# Mutating a nanobody against a DUF2116 Zn-ribbon protein

The target was a DUF2116 family Zn-ribbon domain-containing protein from Bacteroidota.

Target sequence: MKCLQCEKETFGRSDKKFCSPECRNEYNNERYRREQKAVIDINKTLKKNRMILKRLNPEGKIVVPSEILLKAGFDLEYFTNIYTTKNGREYRFCYDYGYYYDDEKDSYLLVKKFEEDN

Starting nanobody, numbered sequentially along its chain: QVQLQESGGGLVQPGGSLRLSCAASGFISGIIFLSWVRQAPGEGREWVSFIRVDDGKIYYADSVKGRFTIARDNVKNTLYLLMDSLKSDDTAVYYCAKLVDPGLGNPRTYWGQGTQVTVSS

In silico complex, binder last:
Amino acid sequence: MKCLQCEKETFGRSDKKFCSPECRNEYNNERYRREQKAVIDINKTLKKNRMILKRLNPEGKIVVPSEILLKAGFDLEYFTNIYTTKNGREYRFCYDYGYYYDDEKDSYLLVKKFEEDN
Amino acid sequence: QVQLQESGGGLVQPGGSLRLSCAASGFISGIIFLSWVRQAPGEGREWVSFIRVDDGKIYYADSVKGRFTIARDNVKNTLYLLMDSLKSDDTAVYYCAKLVDPGLGNPRTYWGQGTQVTVSS
Repeated sequence: MKCLQCEKETFGRSDKKFCSPECRNEYNNERYRREQKAVIDINKTLKKNRMILKRLNPEGKIVVPSEILLKAGFDLEYFTNIYTTKNGREYRFCYDYGYYYDDEKDSYLLVKKFEEDN
Repeated sequence: QVQLQESGGGLVQPGGSLRLSCAASGFISGIIFLSWVRQAPGEGREWVSFIRVDDGKIYYADSVKGRFTIARDNVKNTLYLLMDSLKSDDTAVYYCAKLVDPGLGNPRTYWGQGTQVTVSS
């Protein structure tokens, strides 16, 4: 059996995964850093998307040509959730700011999530 | 801090004309779009026109095509909106907006304070 960290032969029980406690700790630490990096990087993209929507939408509702949104650096692949209205409109949200594509106008309707007062 | 200031708004009769101007205080590099955006009473904002700076492409909303003209004066570094054949539906606050990439793919939008255009008899 080979050690999962250093790939040297392991001896003893057939279920032994690491040649030493040091290799086990290194393997686990590298895995943890990789997992944290992925979450942080995705959230950086989501936060950037939210800020782009916020900067384009200072009053809470705006219609924006698609070129403006895309050239602002918005990444259409990253959103937190979808909200479907009674009329069947699908808004995608980056946290509290949403967008909806109007195919006829090649434009996005940007909205701010409505919050209840108190 | 960069500030955009619109001017040239006012009260005009239907069929009339206005010229809006937008000036910037301070240096802005990396401009991608120069734009006019309006907000009618009780409505959200709507993009009226833009110039894409790298190739000069011009966009107009359908509601203003043939009546409005966007222009840039590179000597004065001023953005204009020439509005002809004005209708009551054109009554709005008009904002200058610039999309700017200062580098490294971090674009920002700068908004002016707006100028009121009122079209009524």

All structures and binding outcomes were computed, and none was tested by experiment.

## Trial 1: F33S, L99Q, T109Y

The binder's Phe33, in CDR1, lay against target Glu67, Ile68 and Lys71. In CDR3, Leu99 touched target Lys71 and Ala72, while Thr109 grazed target Arg55 and Leu56. With the three mutations, predicted affinity worsened. The variant could not be placed reliably, perhaps because serine and glutamine covered the target helix less well than the hydrophobic originals.

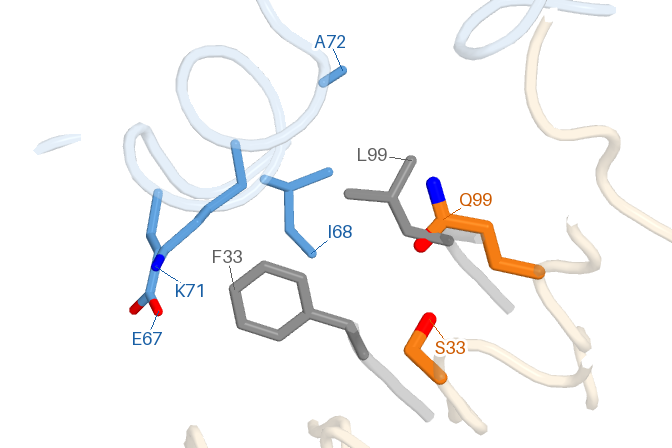
L99Q and F33S beside target Glu67, Ile68, Lys71 and Ala72, with old side chains gray, new ones orange and target residues blue. In every panel, a dashed line is a polar contact in that particular model; the text follows the consensus of the predictions, so the two can differ.

## Trial 2: F50S, Y59F, G105F

In CDR2, Phe50 rested on target Pro65 and Ile68, and Tyr59 on the same proline; Gly105 of CDR3 brushed target Lys48. The variant was a far worse predicted binder than the starting design. No dependable pose emerged, and losing the ring at position 50 was a plausible cause.

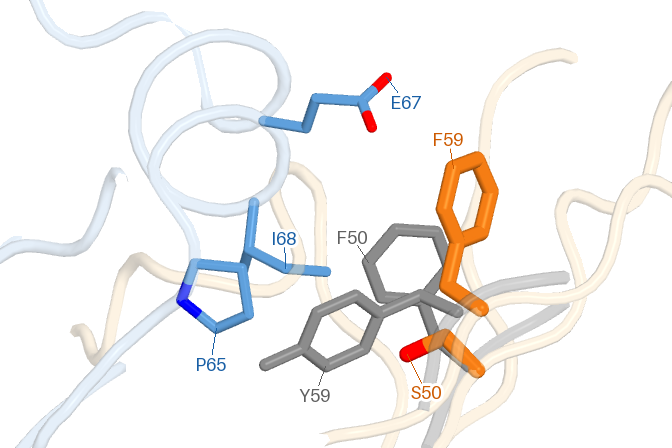
F50S and Y59F, overlaid on the earlier pose, near target Pro65, Glu67 and Ile68.

## Trial 3: R52I, R108A

Arg52 of CDR2 formed a salt bridge with target Glu67, whereas Arg108 of CDR3 leaned on the like-charged target Arg55. This variant was expected to bind less tightly than the starting design. Its placement was uncertain, but the loss of the salt bridge may have outweighed any relief from repulsion.

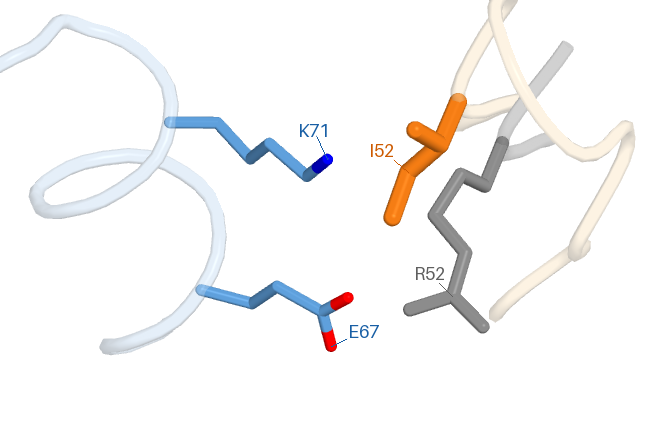
R52I beside target Glu67 and Lys71.

## Trial 4: I32R, S35R, Y59A

Ile32 and Ser35 of CDR1 skimmed target Lys71 and Ile68, respectively, and binder Tyr59 covered target Pro65. When the mutations were introduced, modelled binding declined. No clear pose was found. Possibly the arginines were ill suited to a lysine and a hydrophobic neighbor, or alanine left the proline exposed.

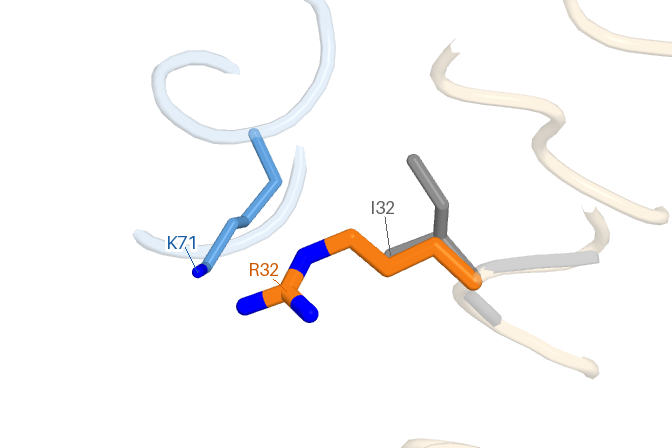
I32R, overlaid on the earlier pose, near target Lys71.

## Trial 5: S35G, R52Y, T109N

Binder Arg52 paired with target Glu67, while binder Ser35 lightly touched target Ile68, as Thr109 of CDR3 did target Arg55 and Leu56. Against the starting design, computed binding was weaker. The new contacts were unresolved, although a neutral tyrosine could not have reproduced the ion pair.

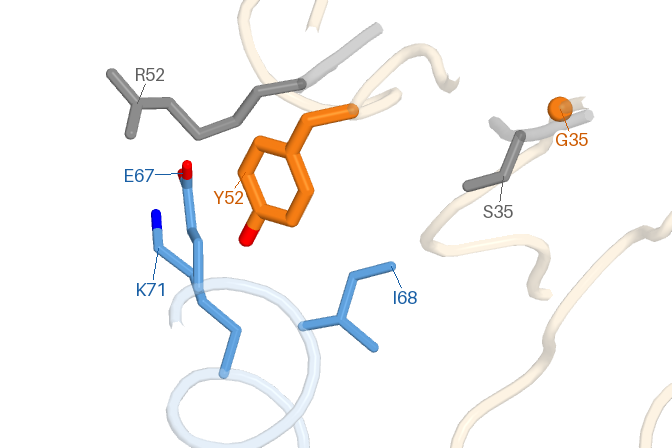
R52Y and S35G with target Glu67, Ile68 and Lys71.

## Trial 6: R52N, L99F

The mutations replaced binder Arg52, the partner of target Glu67, and binder Leu99, which sat on target Lys71 and Ala72. Versus the starting design, the variant was predicted to bind worse. It lacked a reliable pose; either the missing charge or the bulkier ring could have been responsible.

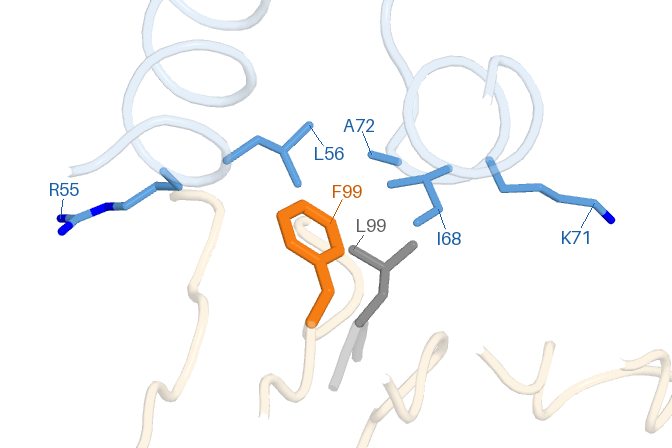
L99F among target Arg55, Leu56, Ile68, Lys71 and Ala72.

## Trial 7: F33K, F50K

The binder's Phe33 and Phe50 shared target Ile68 and between them reached target Pro65, Glu67 and Lys71. With both changed to lysine, predicted affinity fell sharply. No convincing complex formed in the model. Despite the nearby glutamate, this patch appeared to need nonpolar cover more than added positive charge.

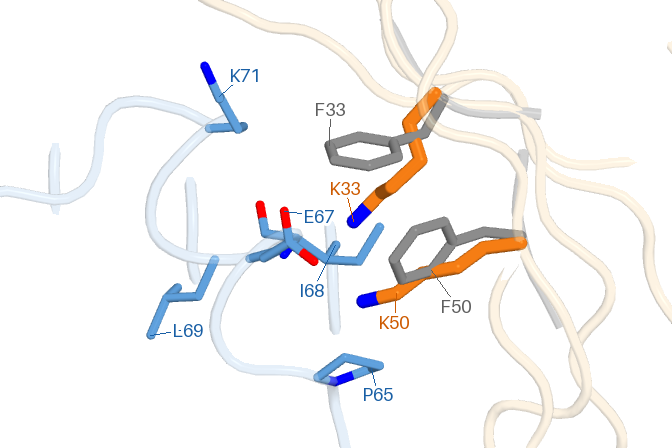
F33K and F50K, overlaid on the earlier pose, near target Pro65, Glu67, Ile68 and Lys71.

## Trial 8: F33Y, G105P, T109V

Binder Phe33 contacted target Glu67, Ile68 and Lys71. In CDR3, Gly105 only just reached target Lys48, and Thr109 target Arg55 and Leu56. The variant was a far better predicted binder than the starting design and became the best design so far.

Tyr33 kept the ring's contacts and added a hydrogen bond to target Glu67. Val109, with a methyl in place of threonine's hydroxyl, settled against target Arg55 and Leu56. Pro105 made no lasting contact but may have stiffened CDR3, where Pro102 now met target Ala72 and Gly73, while Pro107 and Arg108 gave up their packing on target Ala72 and Arg55, respectively. The gain could not be assigned to any one mutation.

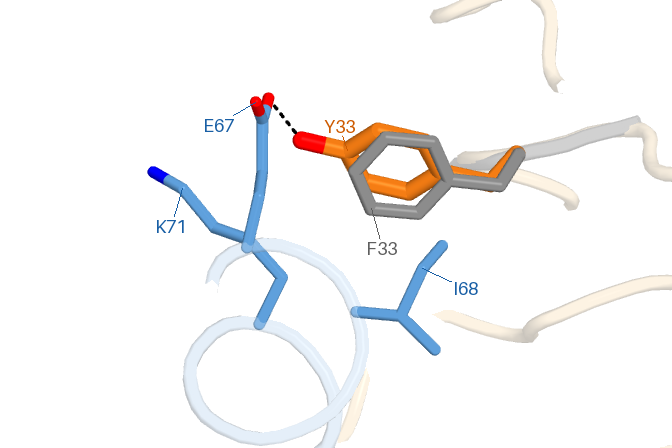
F33Y beside target Glu67, Ile68 and Lys71.

## Trial 9: F50M, R52K

Binder Phe50 now spanned target Pro65, Glu67 and Ile68, and binder Arg52 still paired with that glutamate. The variant was expected to bind much less tightly than the best design so far. Its pose was uncertain. Since hydrophobicity and charge were both conserved, the flat shape of the ring or the guanidinium group probably mattered.

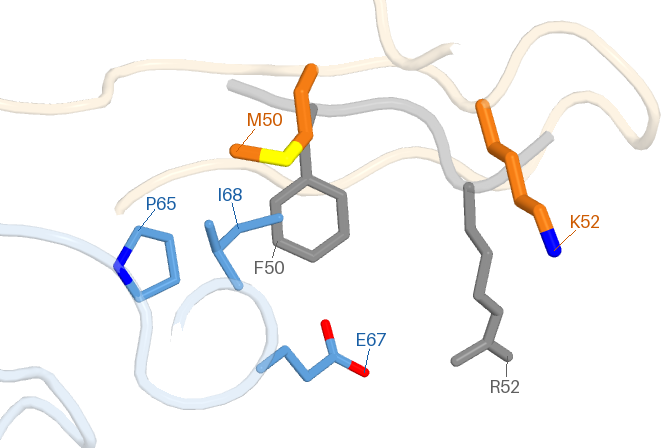
F50M and R52K with target Pro65, Glu67 and Ile68.

## Trial 10: K57N, L99G

Lys57 of CDR2 also formed a salt bridge with target Glu67, and binder Leu99 lay on target Lys71 and Ala72. When both were replaced, modelled binding declined steeply. Neither new residue held a steady contact, and binder Tyr33 lost its hold on target Glu67 and Lys71, suggesting that the original side chains had helped keep it seated.

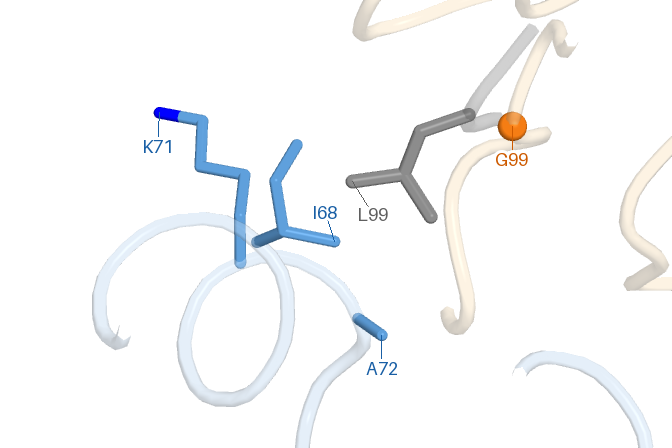
L99G near target Ile68, Lys71 and Ala72.

## Trial 11: L99S, R108E

Binder Leu99 touched target Lys71 and Ala72; binder Arg108 lay across target Met51 and Ile52, near the target's positive Lys48. Against the best design so far, computed binding was much weaker. Glu108 gained a salt bridge to target Arg55, but Ser99 made no persistent contact. The new ion pair apparently could not repay the lost packing.

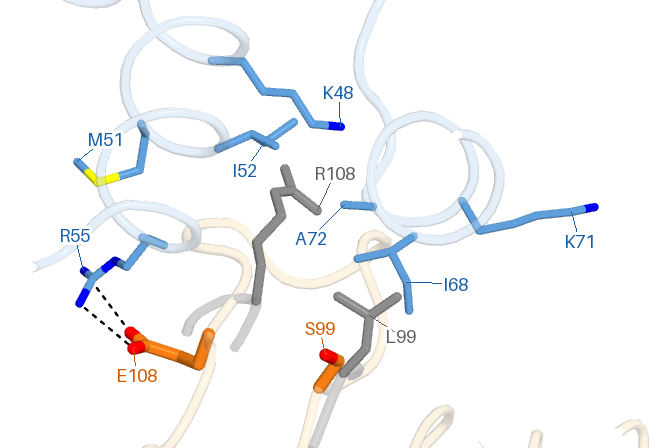
R108E and L99S among target Met51, Ile52, Arg55, Lys71 and Ala72.

## Trial 12: Y59F, L99D, R108E

In the binder, Tyr59 met target Pro65, Leu99 target Lys71 and Ala72, and Arg108 target Met51 and Ile52. Versus the best design so far, the variant was predicted to bind far worse. Phe59 lost steady contact, Asp99 merely grazed target Leu56 and Ile68, and Glu108 only brushed target Arg55. A carboxylate beside hydrophobic residues was probably costly.

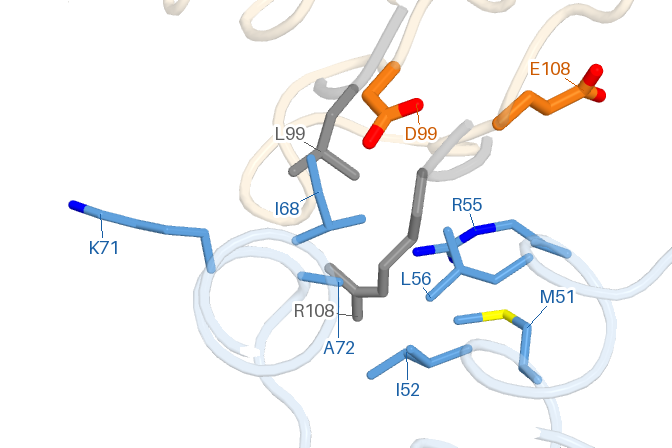
R108E and L99D with target Ile52, Arg55, Leu56, Ile68 and Ala72.

## Trial 13: Y33E, L99D, R108L

Binder Tyr33 hydrogen-bonded to target Glu67, while Leu99 and Arg108 of CDR3 rested on the helices bearing target Ala72 and Ile52. After mutation, predicted affinity worsened greatly. No trustworthy pose remained. Glutamate at position 33 would likely have repelled the carboxylate that tyrosine had bonded.

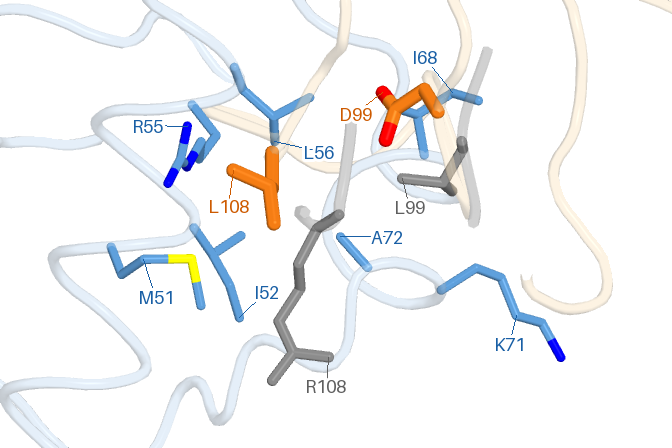
R108L and L99D, overlaid on the earlier pose, near target Met51, Ile52, Leu56, Ile68 and Ala72.

## Trial 14: F50V, L99E, R108L

Binder Phe50 covered target Pro65, Glu67 and Ile68, with binder Leu99 by target Ala72 and binder Arg108 by target Ile52. The variant was a much poorer predicted binder than the best design so far. Its contacts could not be established; valine may have been too short, or glutamate too polar.

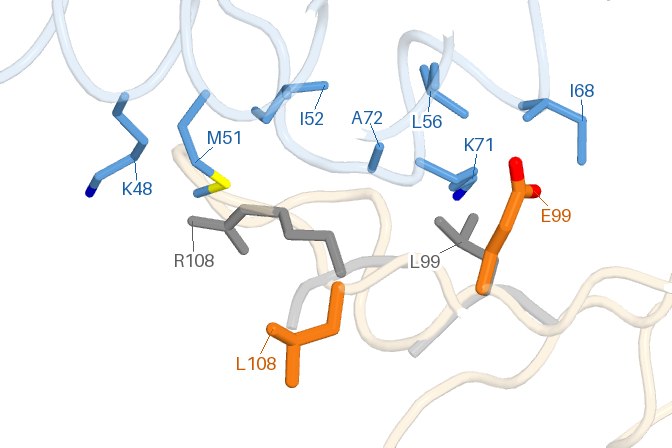
R108L and L99E, overlaid on the earlier pose, near target Met51, Ile52, Ile68 and Lys71.

## Trial 15: I32N, K57D

Binder Ile32 scarcely reached target Lys71, whereas binder Lys57 paired with target Glu67. The variant was expected to bind far less tightly than the best design so far. It had no settled placement, plausibly because charge reversal turned attraction to the glutamate into repulsion.

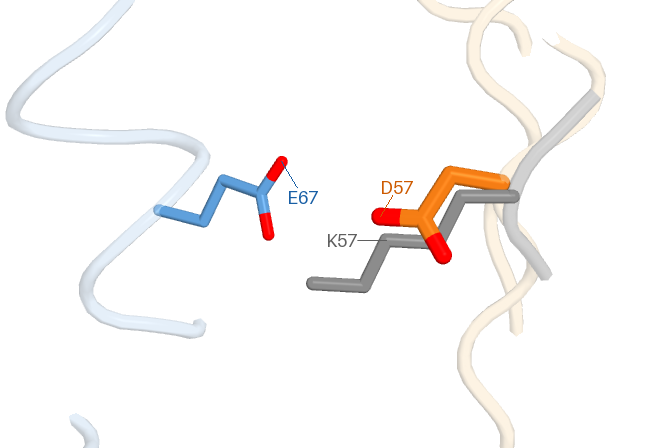
K57D, overlaid on the earlier pose, beside target Glu67.

## Trial 16: P102L, P107G

In CDR3, Pro102 sat on target Ala72 and Gly73, and Pro107 grazed target Arg55. When the mutations were introduced, modelled binding improved, and both were carried forward.

Leu102 reached across target Ile52, Arg55, Leu56 and Ala72, and the backbones of both new residues hydrogen-bonded to that arginine. Removing the prolines may have let the loop fold around it while leucine covered a broader nonpolar surface. Elsewhere, binder Leu99 left target Lys71, binder Arg52 came near that like charge, and framework Arg45 lost a backbone bond to target Lys61.

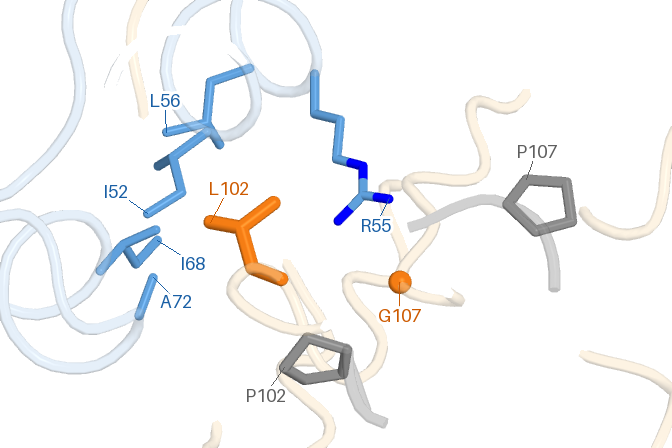
P102L and P107G, with the old binder overlaid on the new pose, among target Ile52, Arg55, Leu56 and Ala72.

## Trial 17: Y33W, Y59R, P105Q

In the binder, Tyr33 hydrogen-bonded to target Glu67, Tyr59 rested on target Pro65, and the Pro105 backbone now bonded to target Arg55. Against the best design so far, computed binding was far weaker. The pose was unreliable. Tryptophan's bulk and missing hydroxyl, the lost ring at position 59, or a looser loop could each have contributed.

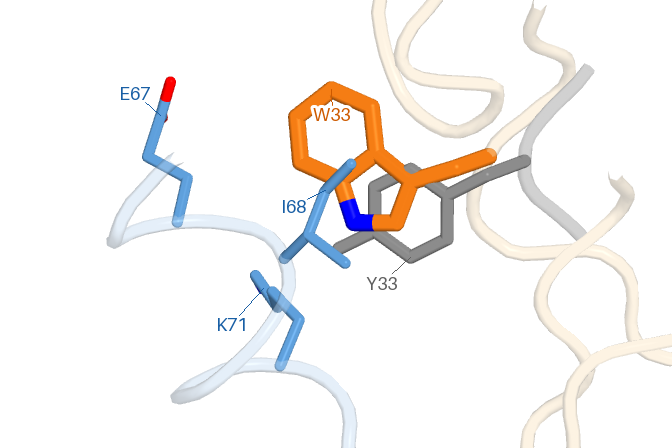
Y33W beside target Glu67, Ile68 and Lys71.

## Trial 18: Y59W, L104F, G107A

Binder Tyr59 touched target Pro65, and Leu104 and Gly107 of CDR3 bonded to target Arg55 through their backbones. Versus the best design so far, the variant was predicted to bind worse. Trp59 and Ala107 preserved the old contacts, but Phe104 lost its hydrogen bond and lay on target Ile52, which binder Leu102 no longer covered. The ring may have competed with that leucine.

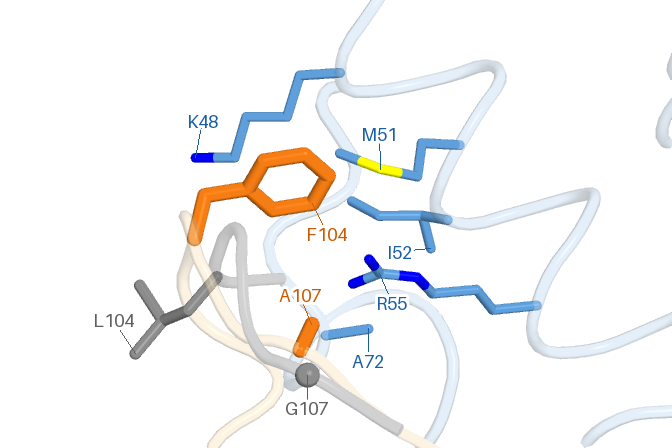
L104F and G107A with target Lys48, Met51, Ile52 and Arg55.

## Trial 19: R52Y, L99G, G107E

In the binder, Arg52 paired with target Glu67 close to target Lys71, Leu99 now touched target Ile68, and Gly107 bonded to target Arg55. With these mutations, predicted affinity dropped greatly. No firm pose was obtained; a lost salt bridge, a cavity and a strained loop were all possible causes.

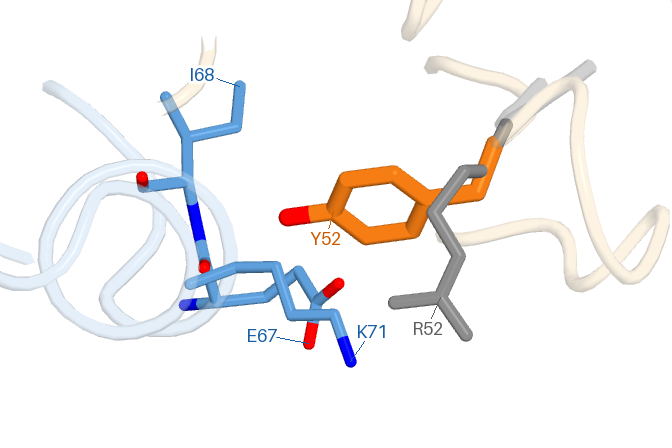
R52Y, overlaid on the earlier pose, near target Glu67, Ile68 and Lys71.

## The final design

The best design overall came from trial 16. It carried F33Y, P102L, G105P, P107G and T109V, and was predicted to bind far better than the starting nanobody, with a confidently modelled interface.

Final sequence: QVQLQESGGGLVQPGGSLRLSCAASGFISGIIYLSWVRQAPGEGREWVSFIRVDDGKIYYADSVKGRFTIARDNVKNTLYLLMDSLKSDDTAVYYCAKLVDLGLPNGRVYWGQGTQVTVSS

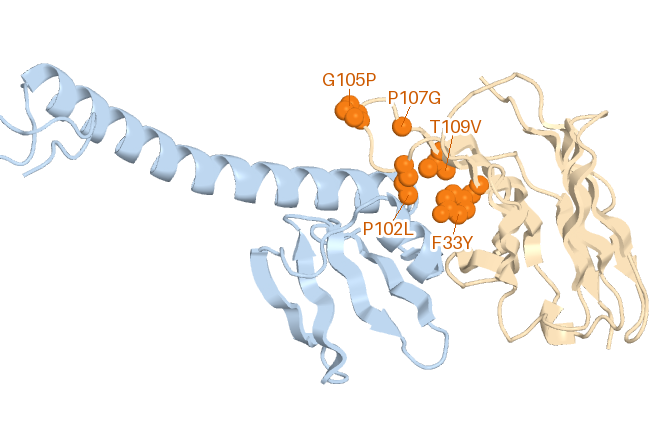
The whole final complex, with the target pale blue, the binder pale orange and side chains that differ from the start as orange spheres.

## What this target wanted from a binder

Because mutations always came in groups, the preferences at single positions remained inferences. Around target Pro65 and Ile68, the predictions favored aromatic and aliphatic cover from binder Tyr33, Phe50, Tyr59 and Leu99. Target Glu67 was best served by the positive charges of binder Arg52 and Lys57, together with a hydrogen bond from binder Tyr33.

At the helix bearing target Ile52, Arg55 and Leu56, the models favored aliphatic Leu102 and Val109 in CDR3, and a loop containing Pro105 and Gly107 that offered its backbone to the arginine. The binder's framework also carried the interface, although it was never varied: Arg45 and Trp47 paired backbone to backbone with target Val63, Arg45 formed a salt bridge with target Glu59, and Trp47 and Trp111 covered target Ile62.

The predictions disfavored variants that removed the ring at binder position 50, neutralized or reversed the charges facing target Glu67, or put small, polar, acidic or aromatic residues at binder position 99. Even conservative changes at binder positions 50 and 52 fared poorly together, so shape appeared to matter alongside charge and hydrophobicity.